The binder covers a face of the ribosomal silencing factor RsfS from Opitutales where hydrophobic and acidic side chains on the strands lie between loops and a helical stretch.

Target sequence: MEFEEFSEELLNILKATVSALDDRKAEDLKILHVGHISSITDFFVLATGNSDPHLKALINSVARELKDLKVNLLGIDSEQGSGWAVIDAFDVIIHLFLPEQRQFYQLDDLWKDAEFVDPQRFLSVEAGS

Starting antibody Fv, numbered sequentially along each chain: VH: EVQLVESGGGLVQPGGSLRLSCATSGYNFSMRWLHWMRQAPGKGLEWVAGILAVRGLISHNQRFMDRFTISVDKSTSTAYMQMNSLRAEDTAVYYCARGQKYDPIPPFGGLDVWGQGTLVTVSS VL: DIQMTQSPSSLSASVGDRVTITCRASQDISKYLNWYQQKPGKAPKLLIYYASNLQSGVPSRFSGSGSGTDYTLTISSLQPEDFATYYCQQFYSVPLTFGQGTKVEIK

Backbone model:
Amino acid sequence: MEFEEFSEELLNILKATVSALDDRKAEDLKILHVGHISSITDFFVLATGNSDPHLKALINSVARELKDLKVNLLGIDSEQGSGWAVIDAFDVIIHLFLPEQRQFYQLDDLWKDAEFVDPQRFLSVEAGS
Amino acid sequence: EVQLVESGGGLVQPGGSLRLSCATSGYNFSMRWLHWMRQAPGKGLEWVAGILAVRGLISHNQRFMDRFTISVDKSTSTAYMQMNSLRAEDTAVYYCARGQKYDPIPPFGGLDVWGQGTLVTVSS
Amino acid sequence: DIQMTQSPSSLSASVGDRVTITCRASQDISKYLNWYQQKPGKAPKLLIYYASNLQSGVPSRFSGSGSGTDYTLTISSLQPEDFATYYCQQFYSVPLTFGQGTKVEIK
Repeated sequence: MEFEEFSEELLNILKATVSALDDRKAEDLKILHVGHISSITDFFVLATGNSDPHLKALINSVARELKDLKVNLLGIDSEQGSGWAVIDAFDVIIHLFLPEQRQFYQLDDLWKDAEFVDPQRFLSVEAGS
Repeated sequence: EVQLVESGGGLVQPGGSLRLSCATSGYNFSMRWLHWMRQAPGKGLEWVAGILAVRGLISHNQRFMDRFTISVDKSTSTAYMQMNSLRAEDTAVYYCARGQKYDPIPPFGGLDVWGQGTLVTVSS
Repeated sequence: DIQMTQSPSSLSASVGDRVTITCRASQDISKYLNWYQQKPGKAPKLLIYYASNLQSGVPSRFSGSGSGTDYTLTISSLQPEDFATYYCQQFYSVPLTFGQGTKVEIK
């Protein structure tokens, strides 16, 4: 995946999101580039939490980090008991699941034409300006 | 608890107009697709349109676009469907329903909460 | 438009029977298919989404399967409250379309 095509702002959003999820021990973290098959966003970030309180912690951590970057979140959908939460950051949409919901939606099948991006590239990237 | 309540149905003459309302509560209204369906007496279900308020996206069944328009008021968490130039064949129960978790790309997912429906009768 | 055809249009069955309803799409819909139950005078209720996933609160006697163009709803042991009309619905593409319904009646 070449990063030259994306704005520094977009890459910073991805870095902050991935770092927040990793710091809070999210599992099965995936980044899907969908800009060529979606008219509404450029990236999905998928992650799994192990409990309802863990999902809430992940949501809060990502939302706080993006707020600190002055990212205007369009919304958060975190209906209690659903096991699936969404954070809409416009160019990046974050999907957080409990394990049961993660296996079941099989989002890789829905977006099979998406390009996988290794999350480790964002965890090893030096701090930007 | 999540609730959707339709209103605004009634008896109308051919060529008339009605505006249906779908009042919602108990969830983040703007973050879920909201869809309108209809069901003529003794018949199956037909999808009319859907809207995702957070993104301002509207998806229409082309059969109805020229006469039916959907909109939302985010401040009251209410969806509307304006129906114009009504015909006898538009007689049906009209439902609003919420899509499952935010699904930004077709397909839209299942319709997990429905209102009770509102009857529109167009006199022949 | 993707046409959804259900079979049978109606069936009669006894409590305890295994009931199978099929739904055929006019093209491959990649498991983007839902099943709904509707009782007279009531709104539809989501049973199965994405071909095989059981909606929360739906009894485990309901199951869904299939891929490509052919999908099945199964009720493993029919109960008195299961007498209703069942609809499949594709969500692969716009416009969203429903099957014509299958009425399950008491024998």

All structures and binding effects here are computed predictions, not laboratory measurements. Each design is compared with the reference, the best design so far.

We begin with heavy-chain I105R, replacing an isoleucine that rests against target F44. Computed binding stays about level. The arginine lies against target W111 instead, so one contact may compensate for the other.

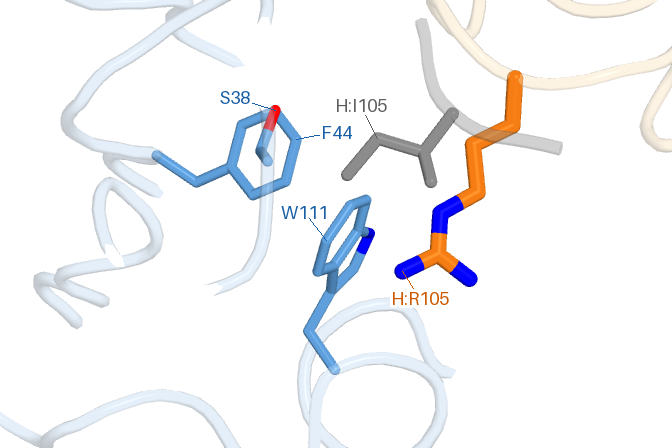
Heavy-chain I105R near target F44 and W111, with the old side chain gray, the new one orange and target residues blue. Each close-up shows one of several predicted models, with close polar atoms joined by dashes; the text goes by what most predictions agree on, which may be fewer bonds.

The next design pairs heavy-chain N28M and Y102Q. N28 hydrogen-bonds to the backbone of target I76, while Y102 contacts target V86 and I93 and hydrogen-bonds to D88. Computed binding goes down. Methionine now meets target D77, and glutamine meets W84 and L107. Both hydrogen bonds are gone, and either loss could be responsible.

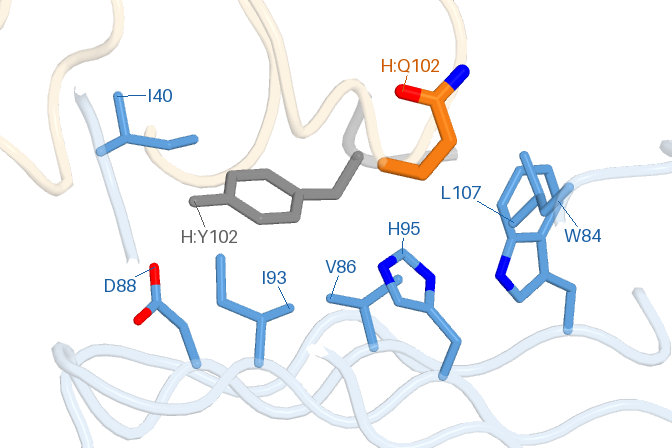
Heavy-chain Y102Q among target W84, V86, D88, I93 and L107.

Heavy-chain R55D and I105N come together. R55 forms a salt bridge with target D88, hydrogen-bonds to the backbones of I40 and F90, and leans on those two residues and L74; I105 touches target F44. Computed binding goes down sharply. The complex cannot be modelled reliably, though an acid facing D88 is a plausible cause.

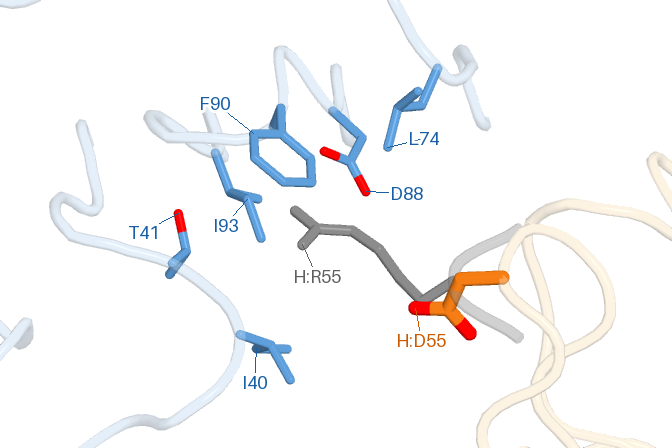
Heavy-chain R55D, overlaid on the reference pose, near target I40, D88 and F90.

Heavy-chain R55E changes that same arginine alone. Computed binding goes down steeply, again without a dependable pose. One change here is therefore enough, probably because glutamate cannot donate the arginine's hydrogen bonds and repels target D88.

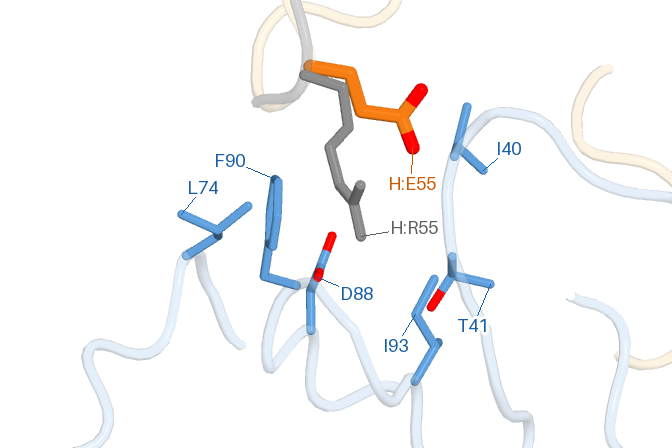
Heavy-chain R55E, overlaid on the reference pose, beside target I40, D88 and F90.

Heavy-chain M31F alters a methionine lying across target G75, I76, D77 and V86. Computed binding holds roughly steady. Phenylalanine covers the same residues, suggesting that this patch accepts either a flexible or an aromatic hydrophobic group.

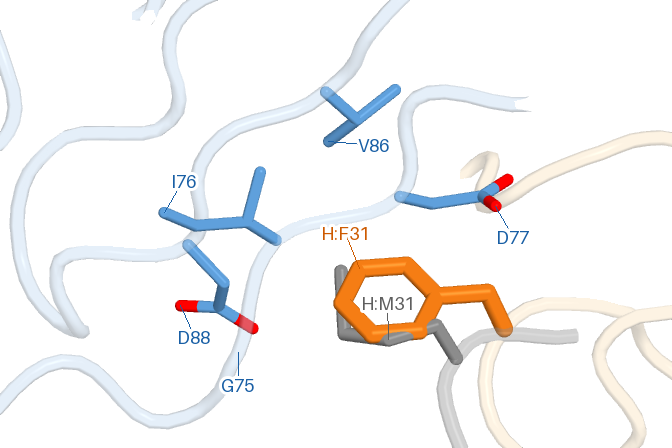
Heavy-chain M31F against target G75, I76, D77 and V86.

Heavy-chain I105P removes the isoleucine beside target F44, while light-chain Y50F alters a tyrosine that grazes target F104, D109 and L110. Computed binding is essentially unchanged. Proline only brushes target W111, and phenylalanine Q106 and L110. Neither original side chain appears essential in this pose.

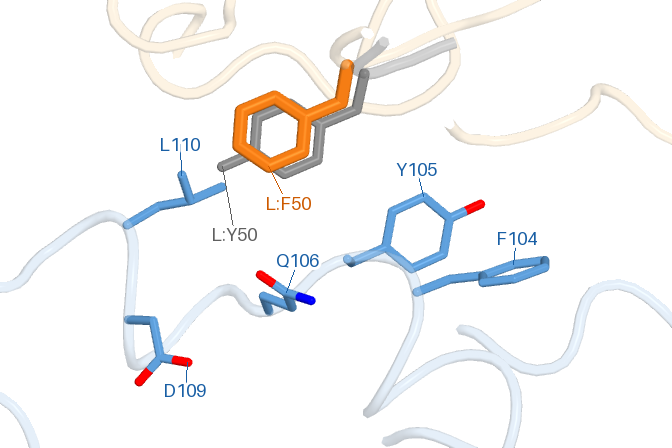
Light-chain Y50F near target F104, Q106, D109 and L110.

In heavy-chain L57D with light-chain Y49R, the original leucine touches target I40, and the framework tyrosine touches F104 and Y105. Computed binding remains much the same. Aspartate still meets I40, while arginine contacts Y105 and hydrogen-bonds to the F104 backbone. Retaining these partners may explain why the charges are tolerated.

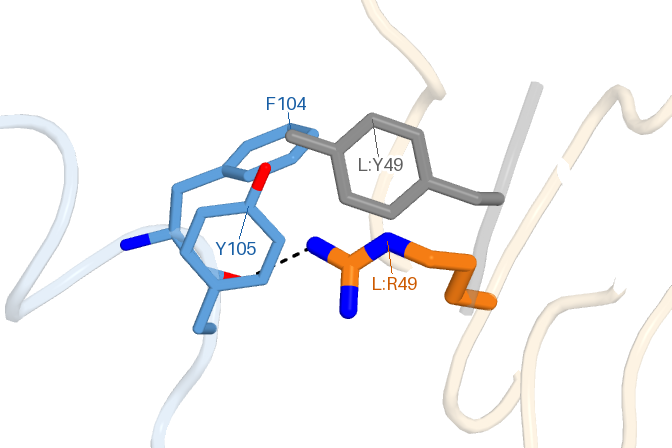
Light-chain Y49R beside target F104 and Y105.

Heavy-chain K101R and P106K both lie in CDR-H3. K101 contacts target D77, W84 and V86, with a salt bridge to D77 and a hydrogen bond to the W84 backbone; P106 has no stable partner. Computed binding goes up greatly, and this design becomes the reference. Arginine repeats the lysine's interactions and K106 finds no lasting contact, leaving the gain largely unexplained. Removing a proline might let the loop settle differently, but neither change is tested alone.

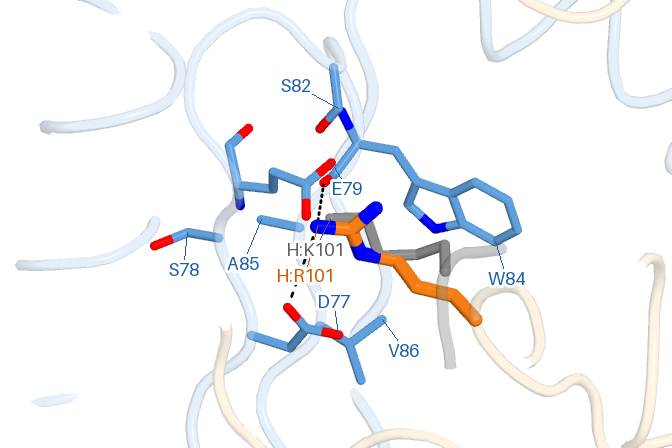
Heavy-chain K101R among target D77, W84 and V86.

Heavy-chain N28W replaces the asparagine bonded to the target I76 backbone, and light-chain Y32I replaces a tyrosine resting on target L110. Computed binding goes down. The pose shifts, with tryptophan merely skimming I76 and isoleucine still on L110. The lost hydrogen bond is a suspect, although either change could contribute.

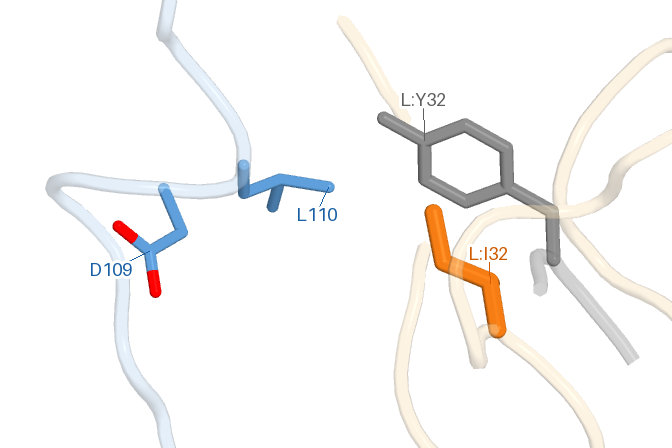
Light-chain Y32I near target D109 and L110.

Next come heavy-chain V54T and light-chain Y32Q, at residues touching target L74 and L110, respectively. Computed binding goes up, so both changes join the reference. The more polar replacements keep the same partners. Elsewhere, heavy-chain P104 moves from target F44 to I40 and I93, and heavy-chain I105 reaches target S38, so the benefit may come indirectly through CDR-H3.

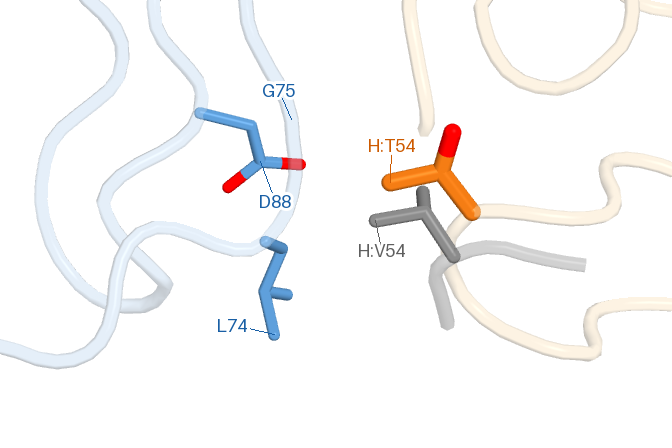
Heavy-chain V54T near target L74, G75 and D88.

Heavy-chain D103N removes the charge from an aspartate lying against target W111. Computed binding goes down. Asparagine keeps no steady contact, and heavy-chain K106 and light-chain Q32 both lose their hold on target L110. The carboxylate may help position this loop, perhaps by accepting a hydrogen bond from the tryptophan ring.

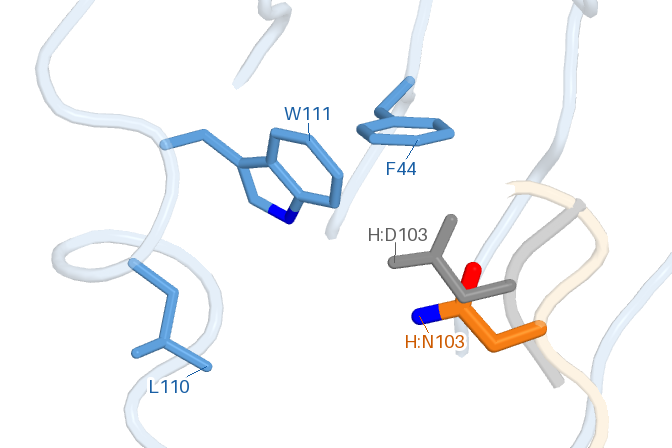
Heavy-chain D103N near target F44, L110 and W111.

Heavy-chain T54A shortens the threonine on target L74. It comes with light-chain Y50N, whose tyrosine now rests on target L110 and hydrogen-bonds to its backbone and to D109. Computed binding goes down. Alanine hardly reaches L74, and asparagine only grazes target D108. Both side chains may be too short for this pose.

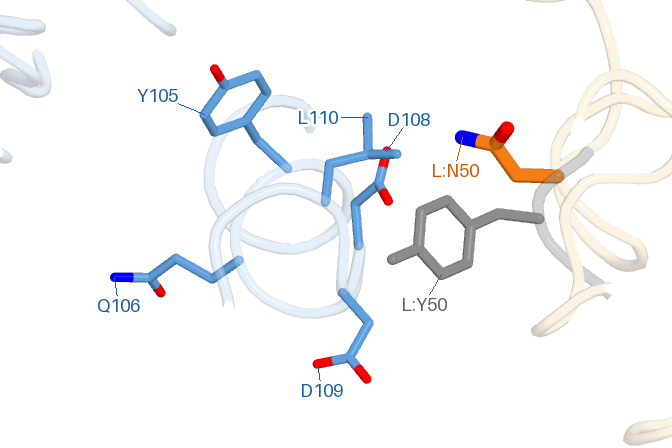
Light-chain Y50N near target D108, D109 and L110.

Heavy-chain R101M replaces an arginine that by now sits against target W84, Y105 and L107, without its earlier salt bridge. Computed binding goes up, making this the reference. Methionine keeps the same neighbours. With these hydrophobic surroundings, it probably supplies similar packing without the cost of burying a charge.

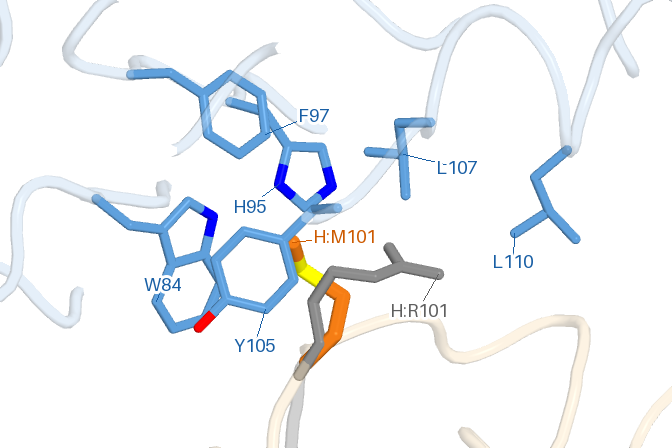
Heavy-chain R101M among target W84, Y105 and L107.

Heavy-chain L57P alters the leucine on target I40, and heavy-chain D103W replaces the aspartate, now hydrogen-bonded to target W111. Computed binding goes down a long way. Proline makes no stable contact, while tryptophan spreads over target F44, H95, L107, L110 and W111. The hydrogen bond disappears, and heavy-chain Q100 and M101 lose contacts with the target's helical stretch. The bulky ring may displace its neighbours, though the proline could share the blame.

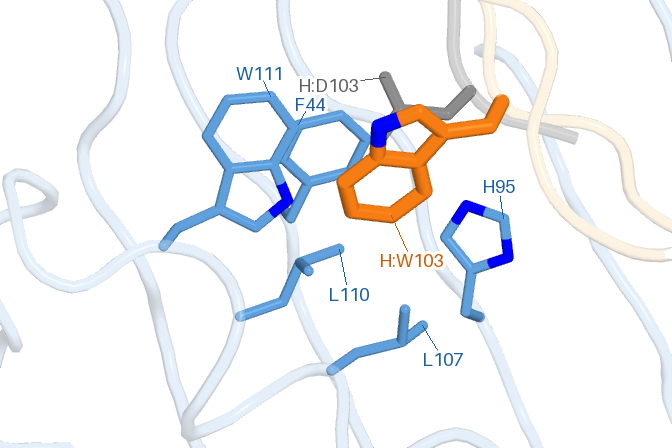
Heavy-chain D103W among target F44, H95, L107, L110 and W111.

The best design overall carries heavy-chain V54T, K101M (by way of arginine) and P106K, plus light-chain Y32Q. Its computed binding is far above that of the start, and its interface is modelled with confidence.

Final sequence: VH: EVQLVESGGGLVQPGGSLRLSCATSGYNFSMRWLHWMRQAPGKGLEWVAGILATRGLISHNQRFMDRFTISVDKSTSTAYMQMNSLRAEDTAVYYCARGQMYDPIKPFGGLDVWGQGTLVTVSS VL: DIQMTQSPSSLSASVGDRVTITCRASQDISKQLNWYQQKPGKAPKLLIYYASNLQSGVPSRFSGSGSGTDYTLTISSLQPEDFATYYCQQFYSVPLTFGQGTKVEIK

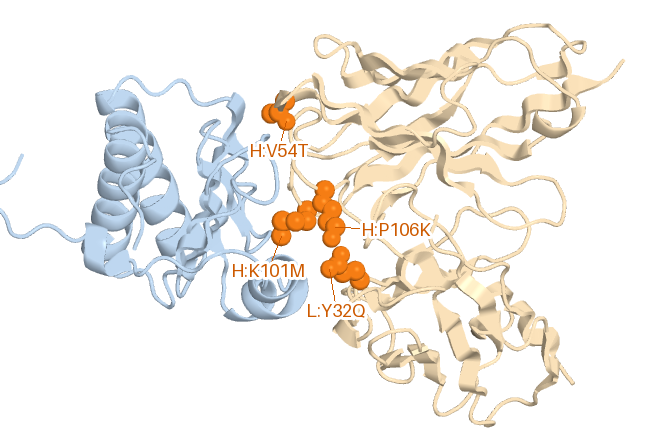
The final complex, with the target pale blue, the binder pale orange and side chains that differ from the start as orange spheres.

Against this target, the predictions favor an arginine at heavy-chain 55 to pair with target D88 and bond to the adjacent loop backbones, with heavy-chain Y102 also bonding to D88. They favor methionine at heavy-chain 101 once it faces target W84, Y105 and L107, and aspartate at heavy-chain 103 beside target W111. With less certainty, since the changes come in pairs, they support heavy-chain N28 at the target I76 backbone, lysine at heavy-chain 106, threonine at heavy-chain 54 and glutamine at light-chain 32. Light-chain Y50 likewise seems to need its reach toward target D109 and L110 in the later pose, whereas heavy-chain 31 and 105 tolerate substitution in the starting one.

The predictions argue most clearly against an acid at heavy-chain 55 and against giving up the aspartate at heavy-chain 103. They also caution against bulk that adds contacts at the expense of well-placed hydrogen bonds.